Shaping a nanobody against a Desulfolutivibrio CGGC domain

The target was a CGGC domain-containing protein from Desulfolutivibrio, possibly just one domain of it: MAHIGILICGRYSSCAGGKCLRSMKERVGGFAQYPETEELTLVGYASCGGCPGGNVEYAPLEMIKNGVSVIHLATGMVVGYPPCPYIRQFKEYIESAFHIPVVVGTHPIPLKYQTTHASLPFWKDMGMADLAGRLFAEDRQTMALYD

The binder was a nanobody, which started as: QVQLQESGGGLVQAGGSLRLSCAASGNLSDMDALGWYRQAPGKERELVASIIGETHTYYADSVKGRFTISRDNAKNTVYLQMNSLKPEDTAVYYCAAVQITEGIWYADDPDHYDYWGQGTQVTVSS

This is the structural model for those sequences.
């Protein structure tokens, strides 16, 4: 059983968690790595609190109290305009401080963003494709469901 | 306020086992994180095992699979079960505790723990 925590970007919360929770249910994007025989249970859902993301300092502790085993950084941190400049710092901090695995990504990258992000200089300079390569592995039909 | 006192150290042959106990004078359930550190002569104090919250454990690679940390809030005690002991496990072992406040915190940074015991010597002979 995997106890899932999700940290979202404060700039991209208007979907009410719909895409993140749907991708967890469908086991796509960042959730594709889990065996179908392993149950996934959501035990924490929190915002970074807005730039520079102060909630990341304490949110993992509260998720640990609920038995979190892995924390996902939501796809909005990768595909944001601009991408979150702190996403690597968040992952490194959580893993180093609390020894909790961190996965970059929840839902697949929306199909509408693939071409636009590939052409953006700051997206390329920040290495978002390297960081989020798993999210590009979904087929186009699946990615279109997250547009 | 918490005061910590370790016990259970001693001399043991390689391959043997010891169980360290850390008795707390305050309410251990108020602590967000508990750890066992060790310091060998001439070396820096290093994290051996930690428990954050009630069940989230971490172990240094050198002891993983051989050592087990646990907490018993009813007995106000932290334990370190040490199995398959090796001469390189020889050190003074310290119990540590903290209430984590907002801000940057690391389980393996000894400066981030507020309460420490006096230590107990563990010596493993070959």
């Amino acid at each position: 059983m995997a106890h899932i925590g999700i940290l979202i970007c404060g700039r991209y919360s208007s979907c009410a968690g719909g895409k993140c929770l749907r991708s967890m249910k469908e086991r796509v994007g960042g959730f594709a790595q889990y065996p179908e025989t392993e149950e996934l249970t959501l035990v924490g859902y929190a915002s970074c609190g807005g730039c520079p993301g102060g909630n990341v300092e304490y949110a993992p502790l509260e998720m640990i109290k609920n038995g979190v085993s892995v924390i996902h950084l939501a796809t909005g941190m990768v595909v944001g305009y601009p991408p979150c400049p702190y996403i690597r710092q968040f992952k490194e901090y959580i893993e180093s401080a609390f020894h909790i695995p961190v996965v970059v990504g929840t839902h697949p990258i929306p199909l509408k963003y693939q071409t636009t992000h590939a052409s953006l200089p700051f997206w390329k300079d920040m290495g978002m494709a390297d960081l989020a390569g798993r999210l590009f592995a979904e087929d186009r039909q699946t990615m279109a469901l997250y547009d | 306020q918490v005061q910590l006192q370790e016990s259970g150290g001693g001399l043991v042959q390689a391959g043997g086992s010891l169980r360290l106990s850390c008795a707390a004078s305050g309410n251990l359930s108020d602590m967000d994180a508990l750890g066992w550190y060790r310091q060998a002569p001439g070396k820096e104090r290093e994290l051996v095992a930690s428990i954050i919250g009630e069940t989230h454990t971490y172990y240094a690679d050198s002891v993983k699979g051989r050592f087990t940390i646990s907490r018993d809030n009813a007995k106000n005690t932290v334990y370190l079960q040490m199995n398959s002991l090796k001469p390189e496990d020889t050190a003074v072992y310290y119990c540590a505790a903290v209430q984590i406040t907002e801000g940057i915190w690391y389980a393996d940074d000894p400066d981030h723990y507020d309460y420490w015991g006096q230590g107990t010597q563990v010596t493993v002979s070959s």

Residues are numbered sequentially along each chain, not by an antibody scheme. The site comprised the target's helical residues Glu57, Tyr58, Leu61, Ile64, Lys65, Tyr93, Ser96, Ala97 and Phe98, with loop residues His99 and Ile100. The binder's CDR1 faced Leu61 and Lys65, CDR2 covered Ile64, Phe98 and His99, and CDR3 reached Glu57, Leu61 and the stretch from Tyr93 to Phe98. Every structure and outcome here was computed, and none was measured. Each step made substitutions in the running best and was compared with it.

The first step, p.Ile52Phe, ranked far worse. In CDR2, Ile52 had rested against the target's Ile64 and Phe98, whereas the variant could not be placed reliably on the target. Phenylalanine is also hydrophobic, so its larger, rigid ring was the likely difficulty.

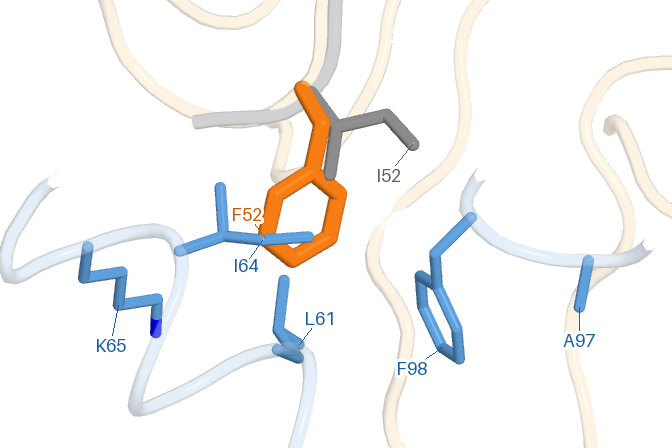
The binder's p.Ile52Phe, overlaid on the earlier pose near target Ile64 and Phe98, with the old side chain gray, the new one orange and target residues blue. These views use one predicted model apiece and draw its polar contacts as dashes; a bond that most other predictions lack is treated as absent in the text.

Next, p.Tyr58Val + p.Ile100Val ranked better and became the running best. The smaller side chains kept their predecessors' partners: Val58 in CDR2 met the target's His99, and Val100 in CDR3 met Leu61. Elsewhere, binder His56 gained contact with target Ile100, and binder Asp108 formed a hydrogen bond to His99. Less bulk may have let the loops settle closer, though neither substitution was tested alone.

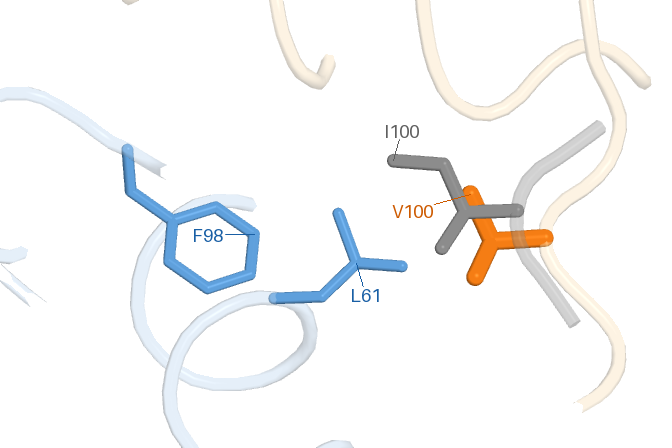
The binder's p.Ile100Val beside target Leu61 and Phe98.

The pair p.Leu34Val + p.Ile52Leu was predicted to be advantageous and was carried forward. Position 34 in CDR1 had no lasting target contact before or after, and Leu52 took over the packing against Ile64 and Phe98. Binder His56 added a hydrogen bond to the backbone of target His99. A subtle repositioning of CDR2 could explain the gain, but either substitution might have caused it.

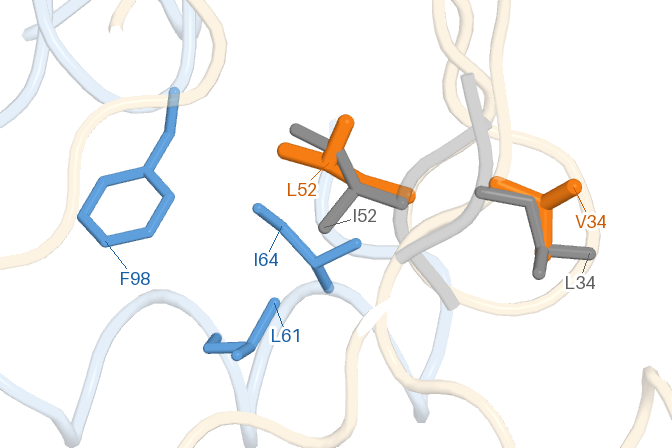
The binder's p.Ile52Leu + p.Leu34Val, with target Leu61, Ile64 and Phe98.

In CDR1, p.Asp32Gly was predicted to be severely damaging. Asp32 had lain against the target's Leu61 and formed a salt bridge with Lys65. Glycine has no side chain for either job, and no dependable complex emerged.

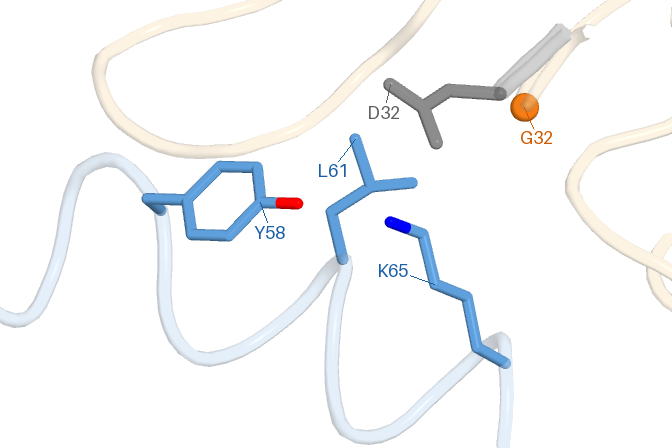
The binder's p.Asp32Gly, overlaid on the earlier pose near target Leu61 and Lys65.

The CDR3 substitution p.Ile104Asn ranked better, giving a new running best. Ile104 had leaned on the target's Glu57 and Tyr93. Asn104 instead hydrogen-bonded to Glu57 through its backbone, while neighbouring Gly103, previously bonded to Glu57, gained a backbone hydrogen bond to target Tyr58. The benefit probably came from a new loop arrangement, since asparagine adopts turn geometries that β-branched isoleucine resists.

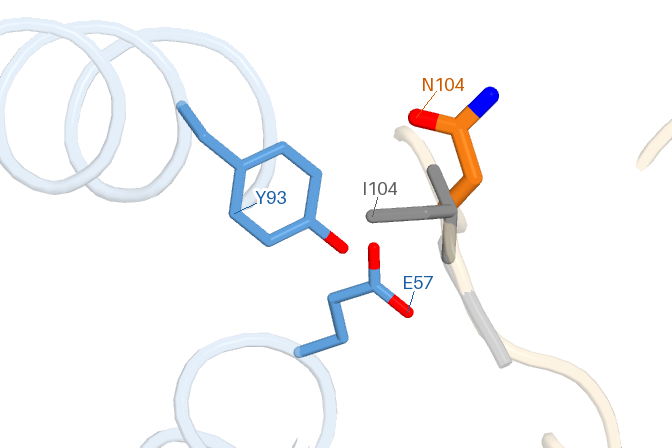
The binder's p.Ile104Asn beside target Glu57 and Tyr93.

With p.His56Val + p.Tyr106Val, the design ranked far worse. In CDR2, His56 had contacted the target's Ile64 and Ile100 and hydrogen-bonded to the backbone of Phe98 and His99. In CDR3, Tyr106 had spread across Tyr93, Ser96 and Ala97. Valine offers neither a polar group nor a broad ring, and the binding mode became uncertain, though the two losses could not be separated.

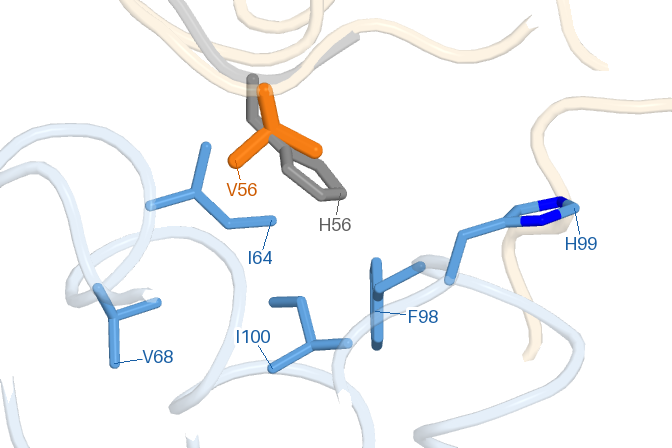
The binder's p.His56Val among target Ile64, Phe98, His99 and Ile100.

The combination p.Gly53Val + p.His56Gln was predicted to be highly damaging. Gly53 in CDR2 had only grazed the target's Ile64, and the variant found no convincing position on the target. Valine may have crowded the loop, or flexible glutamine may have failed to reproduce histidine's mix of ring packing and hydrogen bonding.

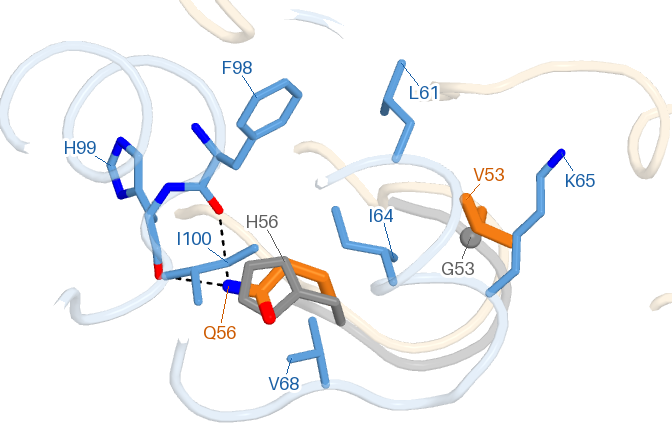
The binder's p.His56Gln + p.Gly53Val near target Ile64, Lys65, Phe98 and His99.

For p.Gly103Tyr + p.Tyr106Leu, the result was a far worse rank. Gly103 had bonded to target Tyr58 through its backbone, and Tyr106 had covered the helix around Ser96. The new complex was too uncertain to interpret. A bulky ring at 103 could have distorted the loop, and leucine at 106 may have been a poor stand-in for a flat ring.

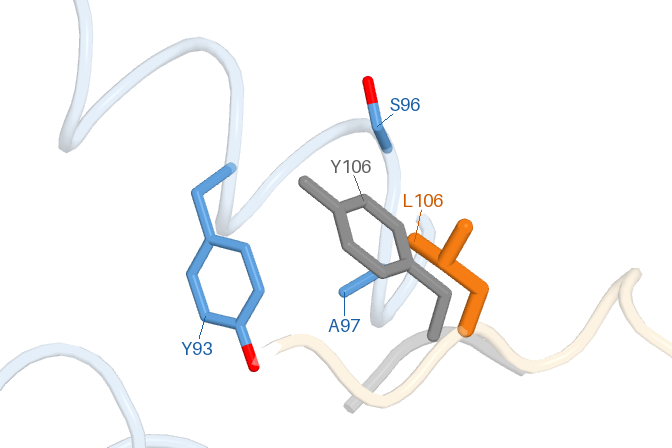
The binder's p.Tyr106Leu beside target Tyr93, Ser96 and Ala97.

In CDR2, p.Gly53Ser + p.Tyr59Phe was predicted to be tolerated, ranking about the same, and was not kept. Ser53 packed against the target's Ile64 and hydrogen-bonded to its backbone, while position 59 still only brushed His99. However, binder Leu52 lost its contact with Phe98, and His56 lost its bond to the His99 backbone. Gains and losses apparently cancelled.

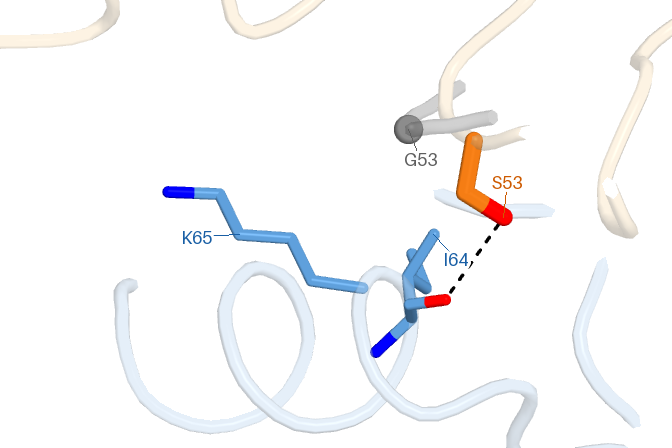
The binder's p.Gly53Ser beside target Ile64 and Lys65.

The step p.Leu52Ile + p.Tyr106Gln ranked far worse. Restored Ile52 still met the target's Ile64 and Phe98, but Gln106 touched only Ala97, giving up Tyr93 and Ser96. That shrinking footprint was the visible loss, although the reversion at 52 may have contributed.

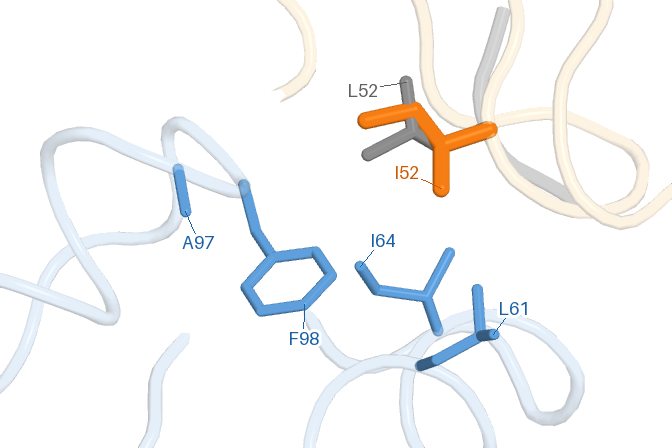
The binder's p.Leu52Ile among target Leu61, Ile64, Ala97 and Phe98.

In CDR3, p.Gly103Gln + p.Asn104Gly was predicted to be damaging. Gly104 preserved the backbone hydrogen bond to the target's Glu57, showing that this bond did not need asparagine's side chain. Gln103 lay against Glu57 and Tyr58 but lacked glycine's backbone bond to Tyr58. That exchange, or a looser loop at 104, might explain the decline.

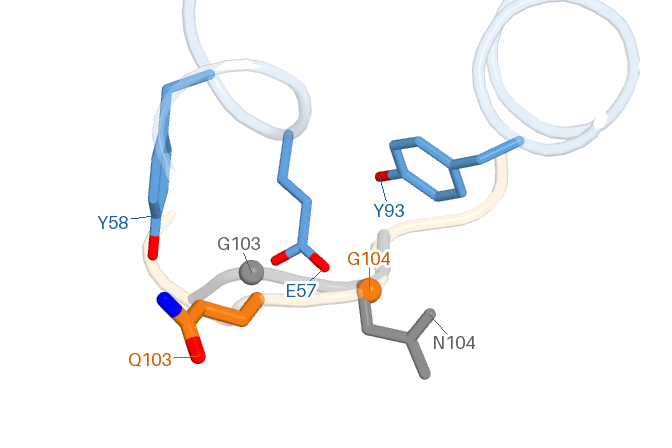
The binder's p.Gly103Gln + p.Asn104Gly near target Glu57, Tyr58 and Tyr93.

On its own, p.Tyr106Asp ranked worse. The short, charged side chain retained the target's Ala97 but no longer reached Tyr93 or Ser96. This isolated the value of Tyr106, probably its broad ring lying along the helix, and fitted the poorer ranks of the pairs that had placed valine, leucine or glutamine there.

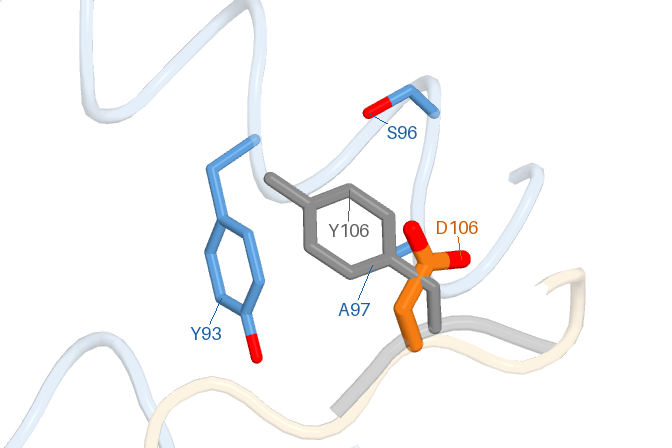
The binder's p.Tyr106Asp beside target Tyr93, Ser96 and Ala97.

The CDR3 pair p.Trp105Tyr + p.Asp108Leu was predicted to be strongly damaging. Trp105 had nestled against the target's Phe98 while its backbone bonded to Tyr93, and Asp108 had hydrogen-bonded to His99. No trustworthy arrangement was found for the variant. The smaller ring, the missing carboxylate or both could have been responsible.

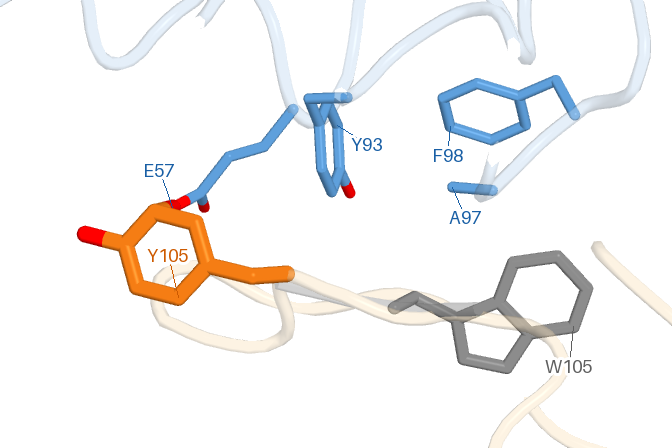
The binder's p.Trp105Tyr near target Glu57, Tyr93, Ala97 and Phe98.

The substitution p.Tyr59His was predicted to be tolerated, leaving the rank essentially level and the running best unchanged. Like tyrosine and phenylalanine before it, histidine only skimmed the target's His99, suggesting that this position lay at the margin of the interface.

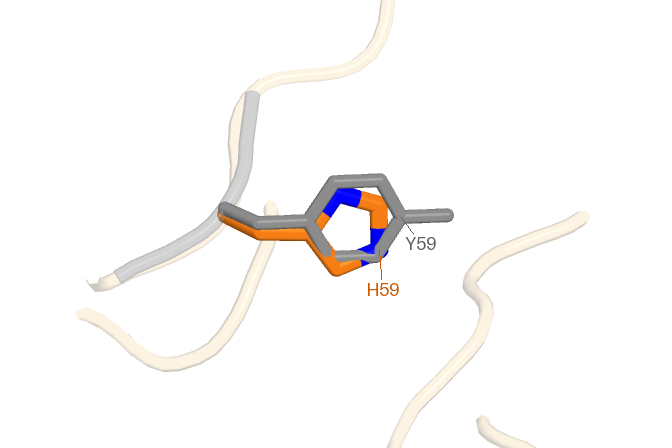
The binder's p.Tyr59His, with no target residue close enough to be drawn.

Another CDR2 substitution, p.Leu52Tyr, ranked far worse. Leu52 had fitted against the target's Ile64 and Phe98, and with tyrosine the complex could not be modelled with confidence. Together with the phenylalanine result, this suggested a space that admitted a branched aliphatic side chain but not an aromatic ring.

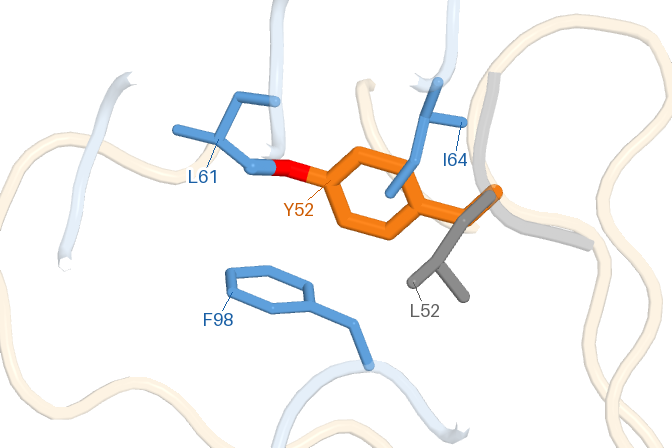
The binder's p.Leu52Tyr beside target Leu61, Ile64 and Phe98.

The substitution p.Asp32Gln was predicted to be very damaging. Neutral Gln32 made only glancing contact with the target's Leu61 and Lys65, so the salt bridge was gone, and binder Asp108 also lost its hydrogen bond to His99. Glycine and glutamine both lack a negative charge, which points to that charge as an anchor.

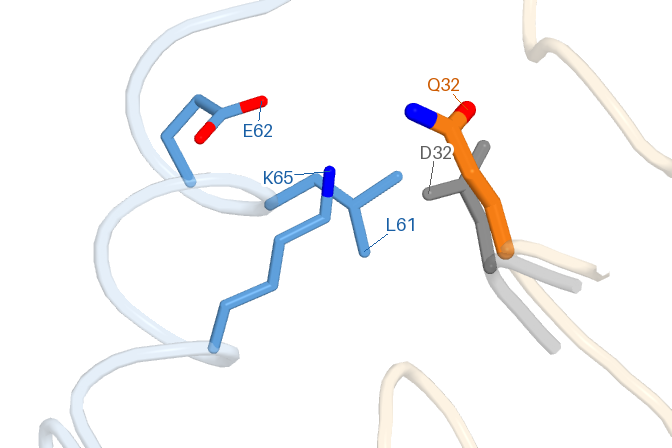
The binder's p.Asp32Gln near target Leu61, Glu62 and Lys65.

The best design overall carried p.Leu34Val + p.Ile52Leu + p.Tyr58Val + p.Ile100Val + p.Ile104Asn. It ranked far better than the start and had a confidently predicted interface. Its sequence was: QVQLQESGGGLVQAGGSLRLSCAASGNLSDMDAVGWYRQAPGKERELVASILGETHTVYADSVKGRFTISRDNAKNTVYLQMNSLKPEDTAVYYCAAVQVTEGNWYADDPDHYDYWGQGTQVTVSS

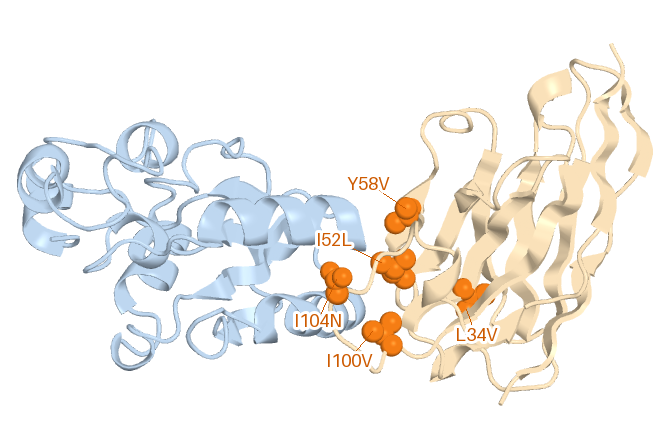
The final complex, with the target pale blue, the binder pale orange and side chains that differ from the start as orange spheres.

Against this target, the predictions favor aspartate at binder position 32 to pair with Lys65, a branched aliphatic residue such as leucine at 52 against Ile64 and Phe98, and tyrosine at 106 across Tyr93, Ser96 and Ala97. They also favor asparagine over isoleucine at 104, in a CDR3 whose backbone bonds to Glu57, Tyr58, Tyr93 and Ala97. On evidence from paired substitutions only, they support valines at 58 and 100 and keeping the binder's His56, Gly103, Trp105 and Asp108. Position 59 appears permissive among the rings tried. What they disfavor is losing the charge at 32, putting an aromatic ring at 52, or giving up the ring at 106.